Side-chain swaps in a minibinder against a DUF1795 protein

The target is a DUF1795 domain-containing protein from Pseudomonadota. Its binding site spans several strands, a neighbouring helix and the loops beside them, and the binder is a helical miniprotein of 90 residues. Every structure and binding outcome here is computed rather than measured.

Target sequence: MQYHIQEATFDLPEGSFIDRSVNVLVFGDPALPFSVVITRDYFDEGGSVEQLLREQVKALSTSGKQFKELEFGTTHLPLNAPAGAPSSGGAHNAAGAYVTYTKQGHPIHQKVVLAEMPGRRALVVTGTYAGLWKEEHVAHWASILHSLRLRA

Starting binder: MSEKEKKLAELLEKEKNLAKGAAEEFSLWESPEHQEAAKIFAEYVAMDDNKEGAAKRLKIAKEAKAKVKSELLKISFQQVIDRLEKILAV

A model of the two together, with the target as the first chain:
């Protein structure tokens, strides 16, 4: 089985594995960055994007002090399926959340989108800033989410 | 055109671009409240590049903030209100 990272590919032995890869992009001042973290997860049998995101938000609730869930709901991403893949007018559902908490004295603001991927997998995109997001952060975040495309 | 009017038009063009980003984000949410907010932010592209256009959008943003229940939308409209009030003070 061929496995892909940004710079290269390599072969894996036959068999199952859990992909816990993480991408971390850091923007702006290293002392006060806007960061985007991409993680991967797997659905339980019969699980939904809302259920899986609820579990992730619950896990986040122990990450710092004064945790607040300010928004939780269903979203859509304009993902394009690869050629020949099934299209779904509503099955490419995603869920989003907005949370705040205090960590090491900083007021952390996070937005999370969890999107269903082929093969009962989830792609989780998390934006983080130590403070209220500025309009450039919102624009950058929206650009990332609208430009996401399934790899052929 | 005066230097003051040119600066105002530049500030309003920046506002339109930032509002476009907010519209694109909120259009992703299925909630009718977010969809309506996305429409409001998208309409800022049609804002006249003068104080009258900014004042009209400020009124709309204040009215929208008062109606929304979403904390995310309240924050976003408040940021727009703050920027437009600062622009109108120029």

The binder's first helix lies along the target helix, from target E135 to H146. Binder L28 and E30 then make backbone hydrogen bonds to target H76 and T74, while the binder's fourth helix covers target L70, Y98 and L132. Each mutant is compared with the parent sequence, meaning the best design up to that point.

1. The first swap is L to F at position 28, at the end of the binder's first helix, where leucine sits against target L77, L145 and H146. The modelled interaction gets much weaker, and the swap is dropped. No reliable bound arrangement emerges, so we can only infer that the rigid ring fits this hydrophobic patch less well.

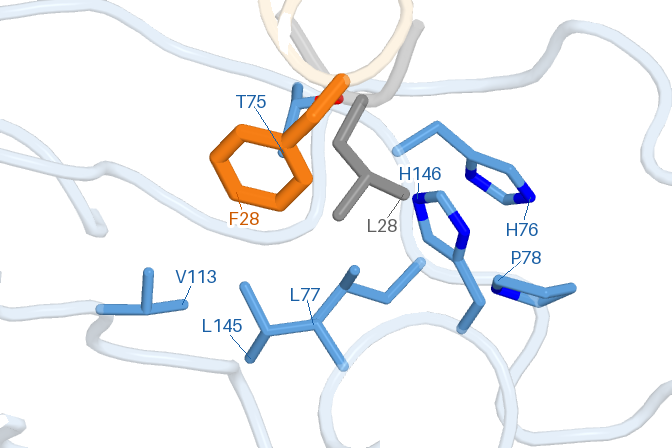
L to F at position 28, with the old side chain gray, the new one orange and target residues, including L77, L145 and H146, blue. Dashes in these pictures mark polar contacts in a single prediction; the description keeps to bonds found in a majority of the models.

2. The same leucine, with the same neighbours, undergoes the swap L to M at position 28. This leaves the modelled interaction about level, and leucine stays. Methionine keeps the backbone bond to target H76 and still touches L145 and H146, trading L77 for P78. Its flexible chain probably adapts to the space.

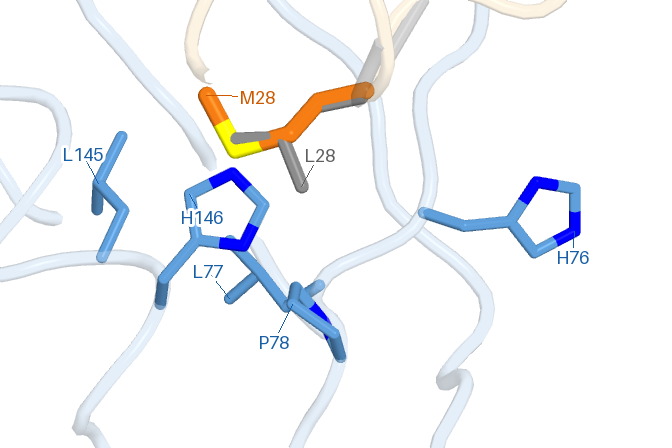
L to M at position 28, among target H76, L77, P78, L145 and H146.

3. This mutant pairs L to I at position 28 with S to D at position 70. The leucine occupies the hydrophobic patch, and the serine, in a binder loop, hydrogen-bonds to target E71. The result is a far weaker modelled interaction, so neither is kept. The binder cannot be placed with confidence. Aspartate may repel the target glutamate, or isoleucine may fit poorly, but the two cannot be separated.

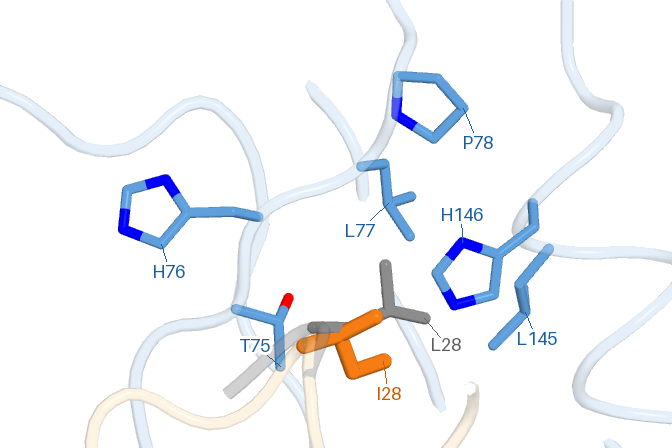
L to I at position 28, beside target L77, L145 and H146.

4. In the first helix, E to N at position 24 replaces a glutamate that leans on target H146 and bonds to it through the binder backbone. The modelled interaction hardly changes, and the parent sequence stands. Asparagine loses the packing but keeps the hydrogen bond, suggesting that this side chain contributes little.

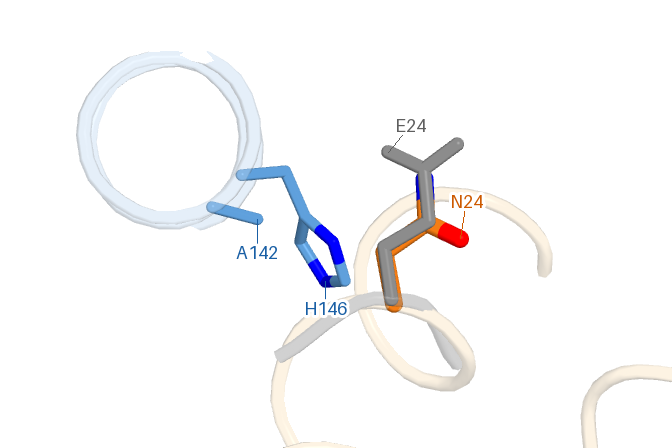
E to N at position 24, near target A142 and H146.

5. Two leucines change together: L to Y at position 28 and L to Y at position 72. The first touches target L77, L145 and H146, and the second, in the fourth helix, touches target E71 and Y98. The modelled interaction weakens sharply, and both leucines remain. There is no dependable complex to inspect. Crowding at position 28 would agree with the phenylalanine result, though either tyrosine could contribute.

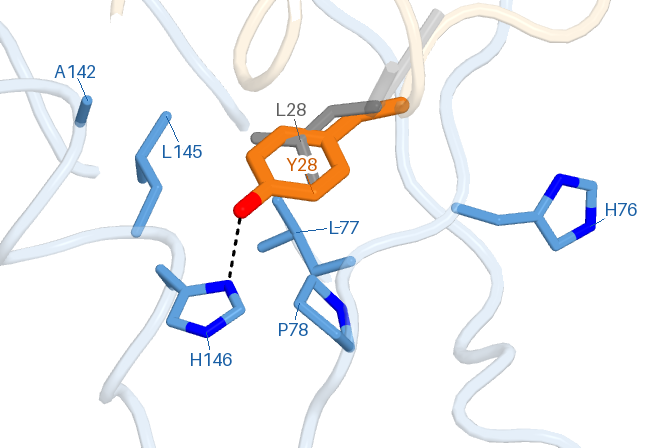
L to Y at position 28, with target H76, L77, L145 and H146.

6. In the loop after the first helix, W to Y at position 29 replaces a tryptophan lying across target E71, G73, T75 and G96. The modelled interaction gets stronger, and Y29 enters the parent sequence. Tyrosine rests on target G73 and T75, while binder Q79 picks up a contact with target L132. The smaller ring may settle more easily on the flat surface left by the glycines, but its contacts alone do not explain the gain.

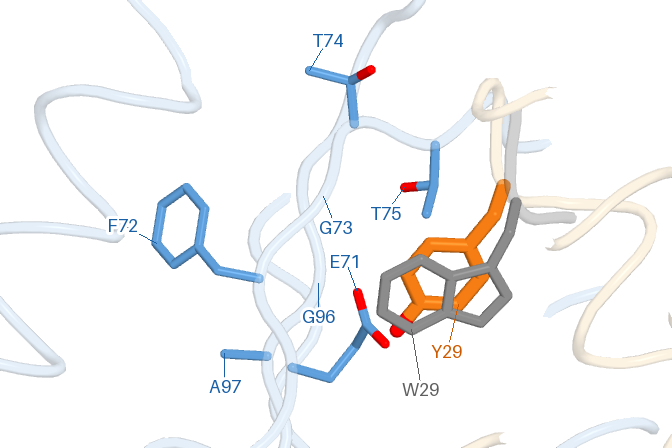
W to Y at position 29, over target E71, G73, T75 and G96.

7. Next is L to H at position 72, where leucine meets target E71 and Y98. A stronger modelled interaction follows, and the histidine is carried forward. It keeps both neighbours, reaches target K111, and hydrogen-bonds to target E71 and K111. A ring able to donate and accept hydrogen bonds plausibly suits these charged surroundings better than a hydrocarbon does.

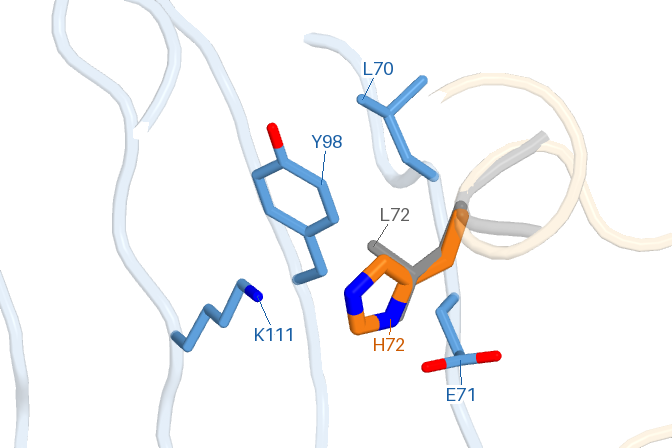
L to H at position 72, among target L70, E71, Y98 and K111.

8. Here L to P at position 28 comes with E to L at position 30. The old residues pair their backbones with target H76 and T74 respectively, and the loop glutamate makes a further bond to T74 and touches target H92. The modelled interaction becomes much weaker, and the pair is discarded. No convincing placement is found. Proline lacks an amide hydrogen and could disturb the backbone pairing, while leucine cannot make glutamate's polar bond; either might be responsible.

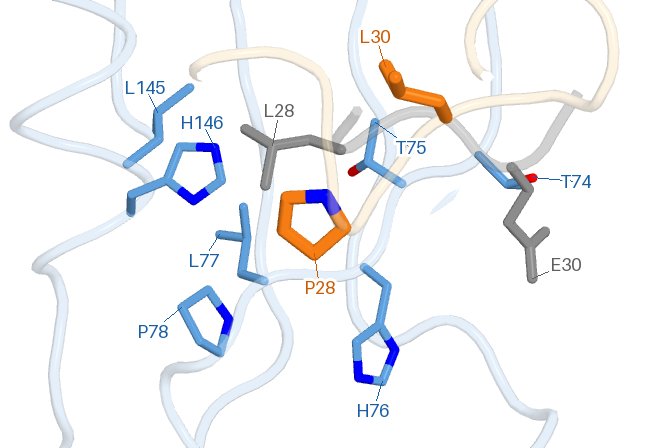
L to P at position 28 and E to L at position 30, overlaid on the parent sequence's pose near target T74, H76 and L145.

9. Two swaps fall in the first helix: N to I at position 17 and A to F at position 22. The asparagine has no consistent target partner, and the alanine only grazes target V138. Together they make the modelled interaction much stronger, and both join the parent sequence. Isoleucine lies against target E135, phenylalanine covers V138, and binder K14 now reaches E135 too. Burying more of the target helix is the likely benefit, though this mutant does not apportion the credit.

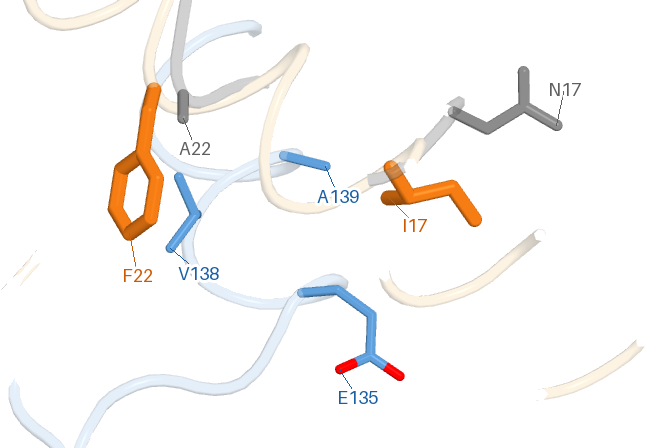
N to I at position 17 and A to F at position 22, facing target E135, V138 and A139.

10. This mutant combines K to R at position 14 with Y to K at position 29. In the current parent sequence, the first-helix lysine touches target E135, and the tyrosine spans target E71, G73, T75 and G96. The modelled interaction is essentially unchanged, and neither swap is adopted. Arginine forms a salt bridge with target E135, and the new lysine forms one with target E71. These charge pairs may offset the lost ring packing.

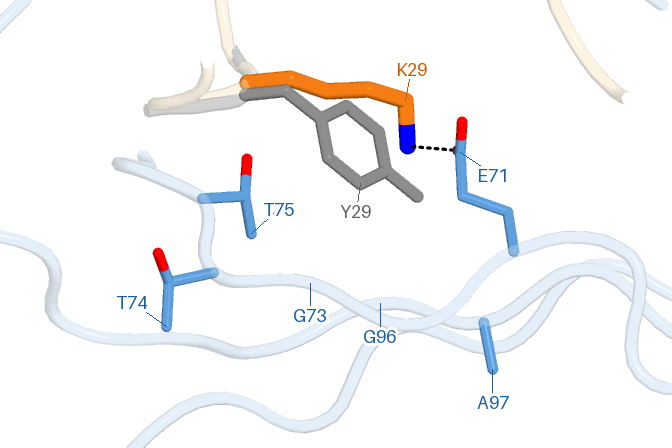
Y to K at position 29, with target E71, G73, T75 and G96.

11. The swap L to V at position 28 shortens the side chain facing target L77, L145 and H146. The modelled interaction holds steady, and the parent sequence keeps leucine. Valine preserves those contacts and the backbone bond and adds target T75, while binder S27 gains a hydrogen bond to target H146. A smaller aliphatic residue appears sufficient, so branching near the backbone is unlikely by itself to explain mutant 3.

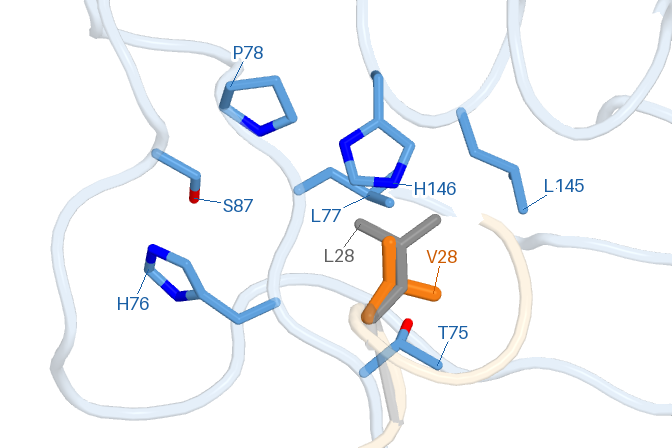
L to V at position 28, beside target T75, L77, L145 and H146.

12. Now E to W at position 25 accompanies L to Y at position 28. The first-helix glutamate forms a salt bridge with target K111 and touches W141, next to the leucine's hydrophobic patch. The modelled interaction gets weaker, so both are left behind. Tryptophan contacts target V113, W141 and L145, while tyrosine keeps the backbone bond and gains target P78 but loses H146. The missing salt bridge, the bulk of two neighbouring rings, or both could account for the decline.

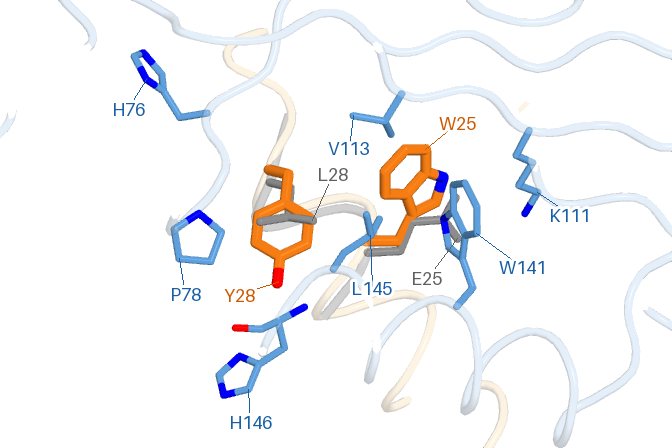
E to W at position 25 and L to Y at position 28, with target K111, V113, W141, L145 and H146.

13. The swaps are Y to R at position 29 and Q to G at position 79. The tyrosine covers the target strands around G73, and the fourth-helix glutamine touches target L132 and bonds to the backbone of W133. The modelled interaction comes out far weaker, and the parent sequence is retained. Arginine makes a salt bridge with target E71 and bonds to the backbone of T74, but glycine makes no lasting contact. Since mutant 10 tolerates a positive residue at position 29, suspicion falls on glycine, which may also loosen the helix, though it is not tested alone.

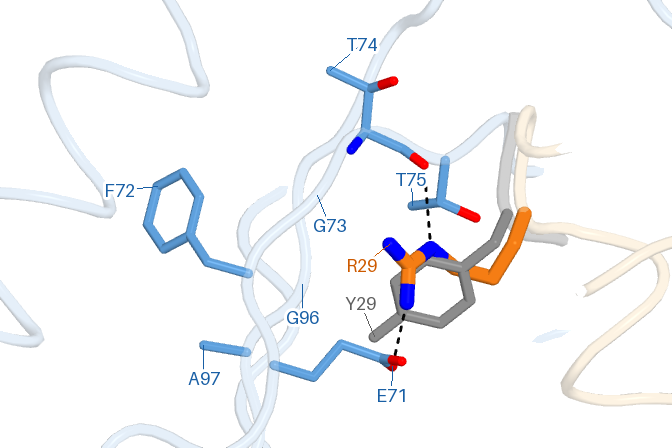
Y to R at position 29, near target E71, G73 and T74.

14. With K to Q at position 14, a neutral amide replaces the lysine resting on target E135. There is no appreciable shift in the modelled interaction, and lysine stays. Glutamine touches the same residue, which suggests that a positive charge is not required here.

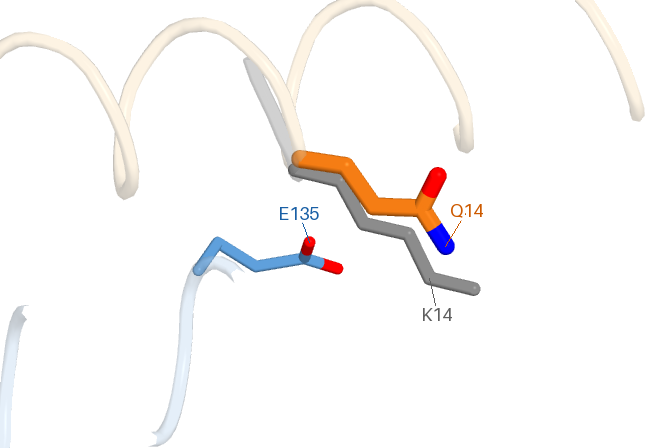
K to Q at position 14, next to target E135.

15. This mutant joins F to M at position 22 with S to R at position 70. The phenylalanine sits on target V138, and the serine now only brushes target L70 and E71. The modelled interaction is about as strong as before, and neither swap is taken up. Methionine scarcely reaches V138, arginine forms a salt bridge with target E71, and binder H72 loses its hold on target K111. Gains and losses may be cancelling.

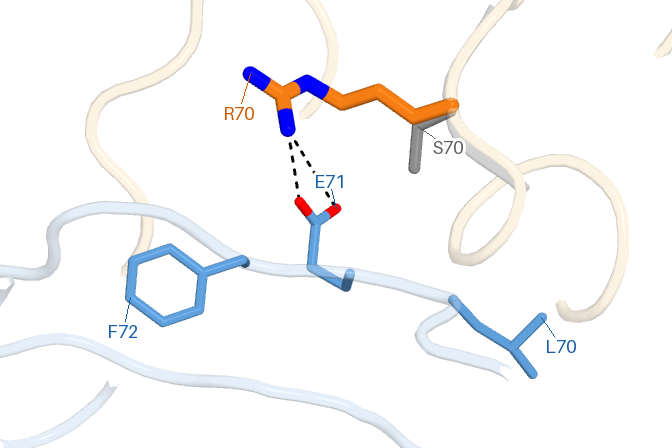
S to R at position 70, beside target L70, E71 and F72.

The best design is mutant 9, whose modelled interaction is much stronger than that of the starting binder and whose interface is confidently predicted. It carries N to I at position 17, A to F at position 22, W to Y at position 29 and L to H at position 72.

Final binder: MSEKEKKLAELLEKEKILAKGFAEEFSLYESPEHQEAAKIFAEYVAMDDNKEGAAKRLKIAKEAKAKVKSEHLKISFQQVIDRLEKILAV

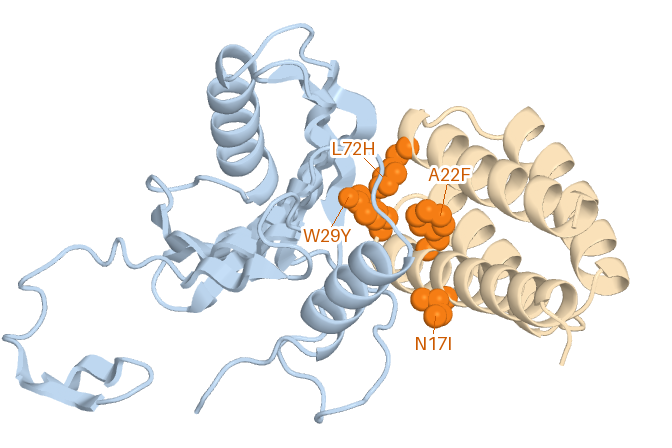
The final complex, with the target pale blue, the binder pale orange and side chains that differ from the start as orange spheres.

The predictions favor a binder that covers target E135 and V138 with sizeable hydrophobic side chains, as binder I17, L18 and F22 do, and pairs its backbone at positions 28 and 30 with target H76 and T74. Position 28 suits a modest, nonaromatic hydrophobic residue: leucine, methionine or valine. Tyrosine is preferred to tryptophan at position 29, and histidine to leucine at position 72, between target E71 and K111. The best model also retains binder E25 against target K111 and binder Q79 against target L132 and W133, whereas positions 14 and 24 accept neutral amides.

The clearest thing to avoid is phenylalanine at position 28. Tyrosine, isoleucine and proline there are also suspect, as are tryptophan at 25, leucine at 30, aspartate at 70, tyrosine at 72 and glycine at 79, although each appears only alongside a second swap in a mutant with weaker predicted binding.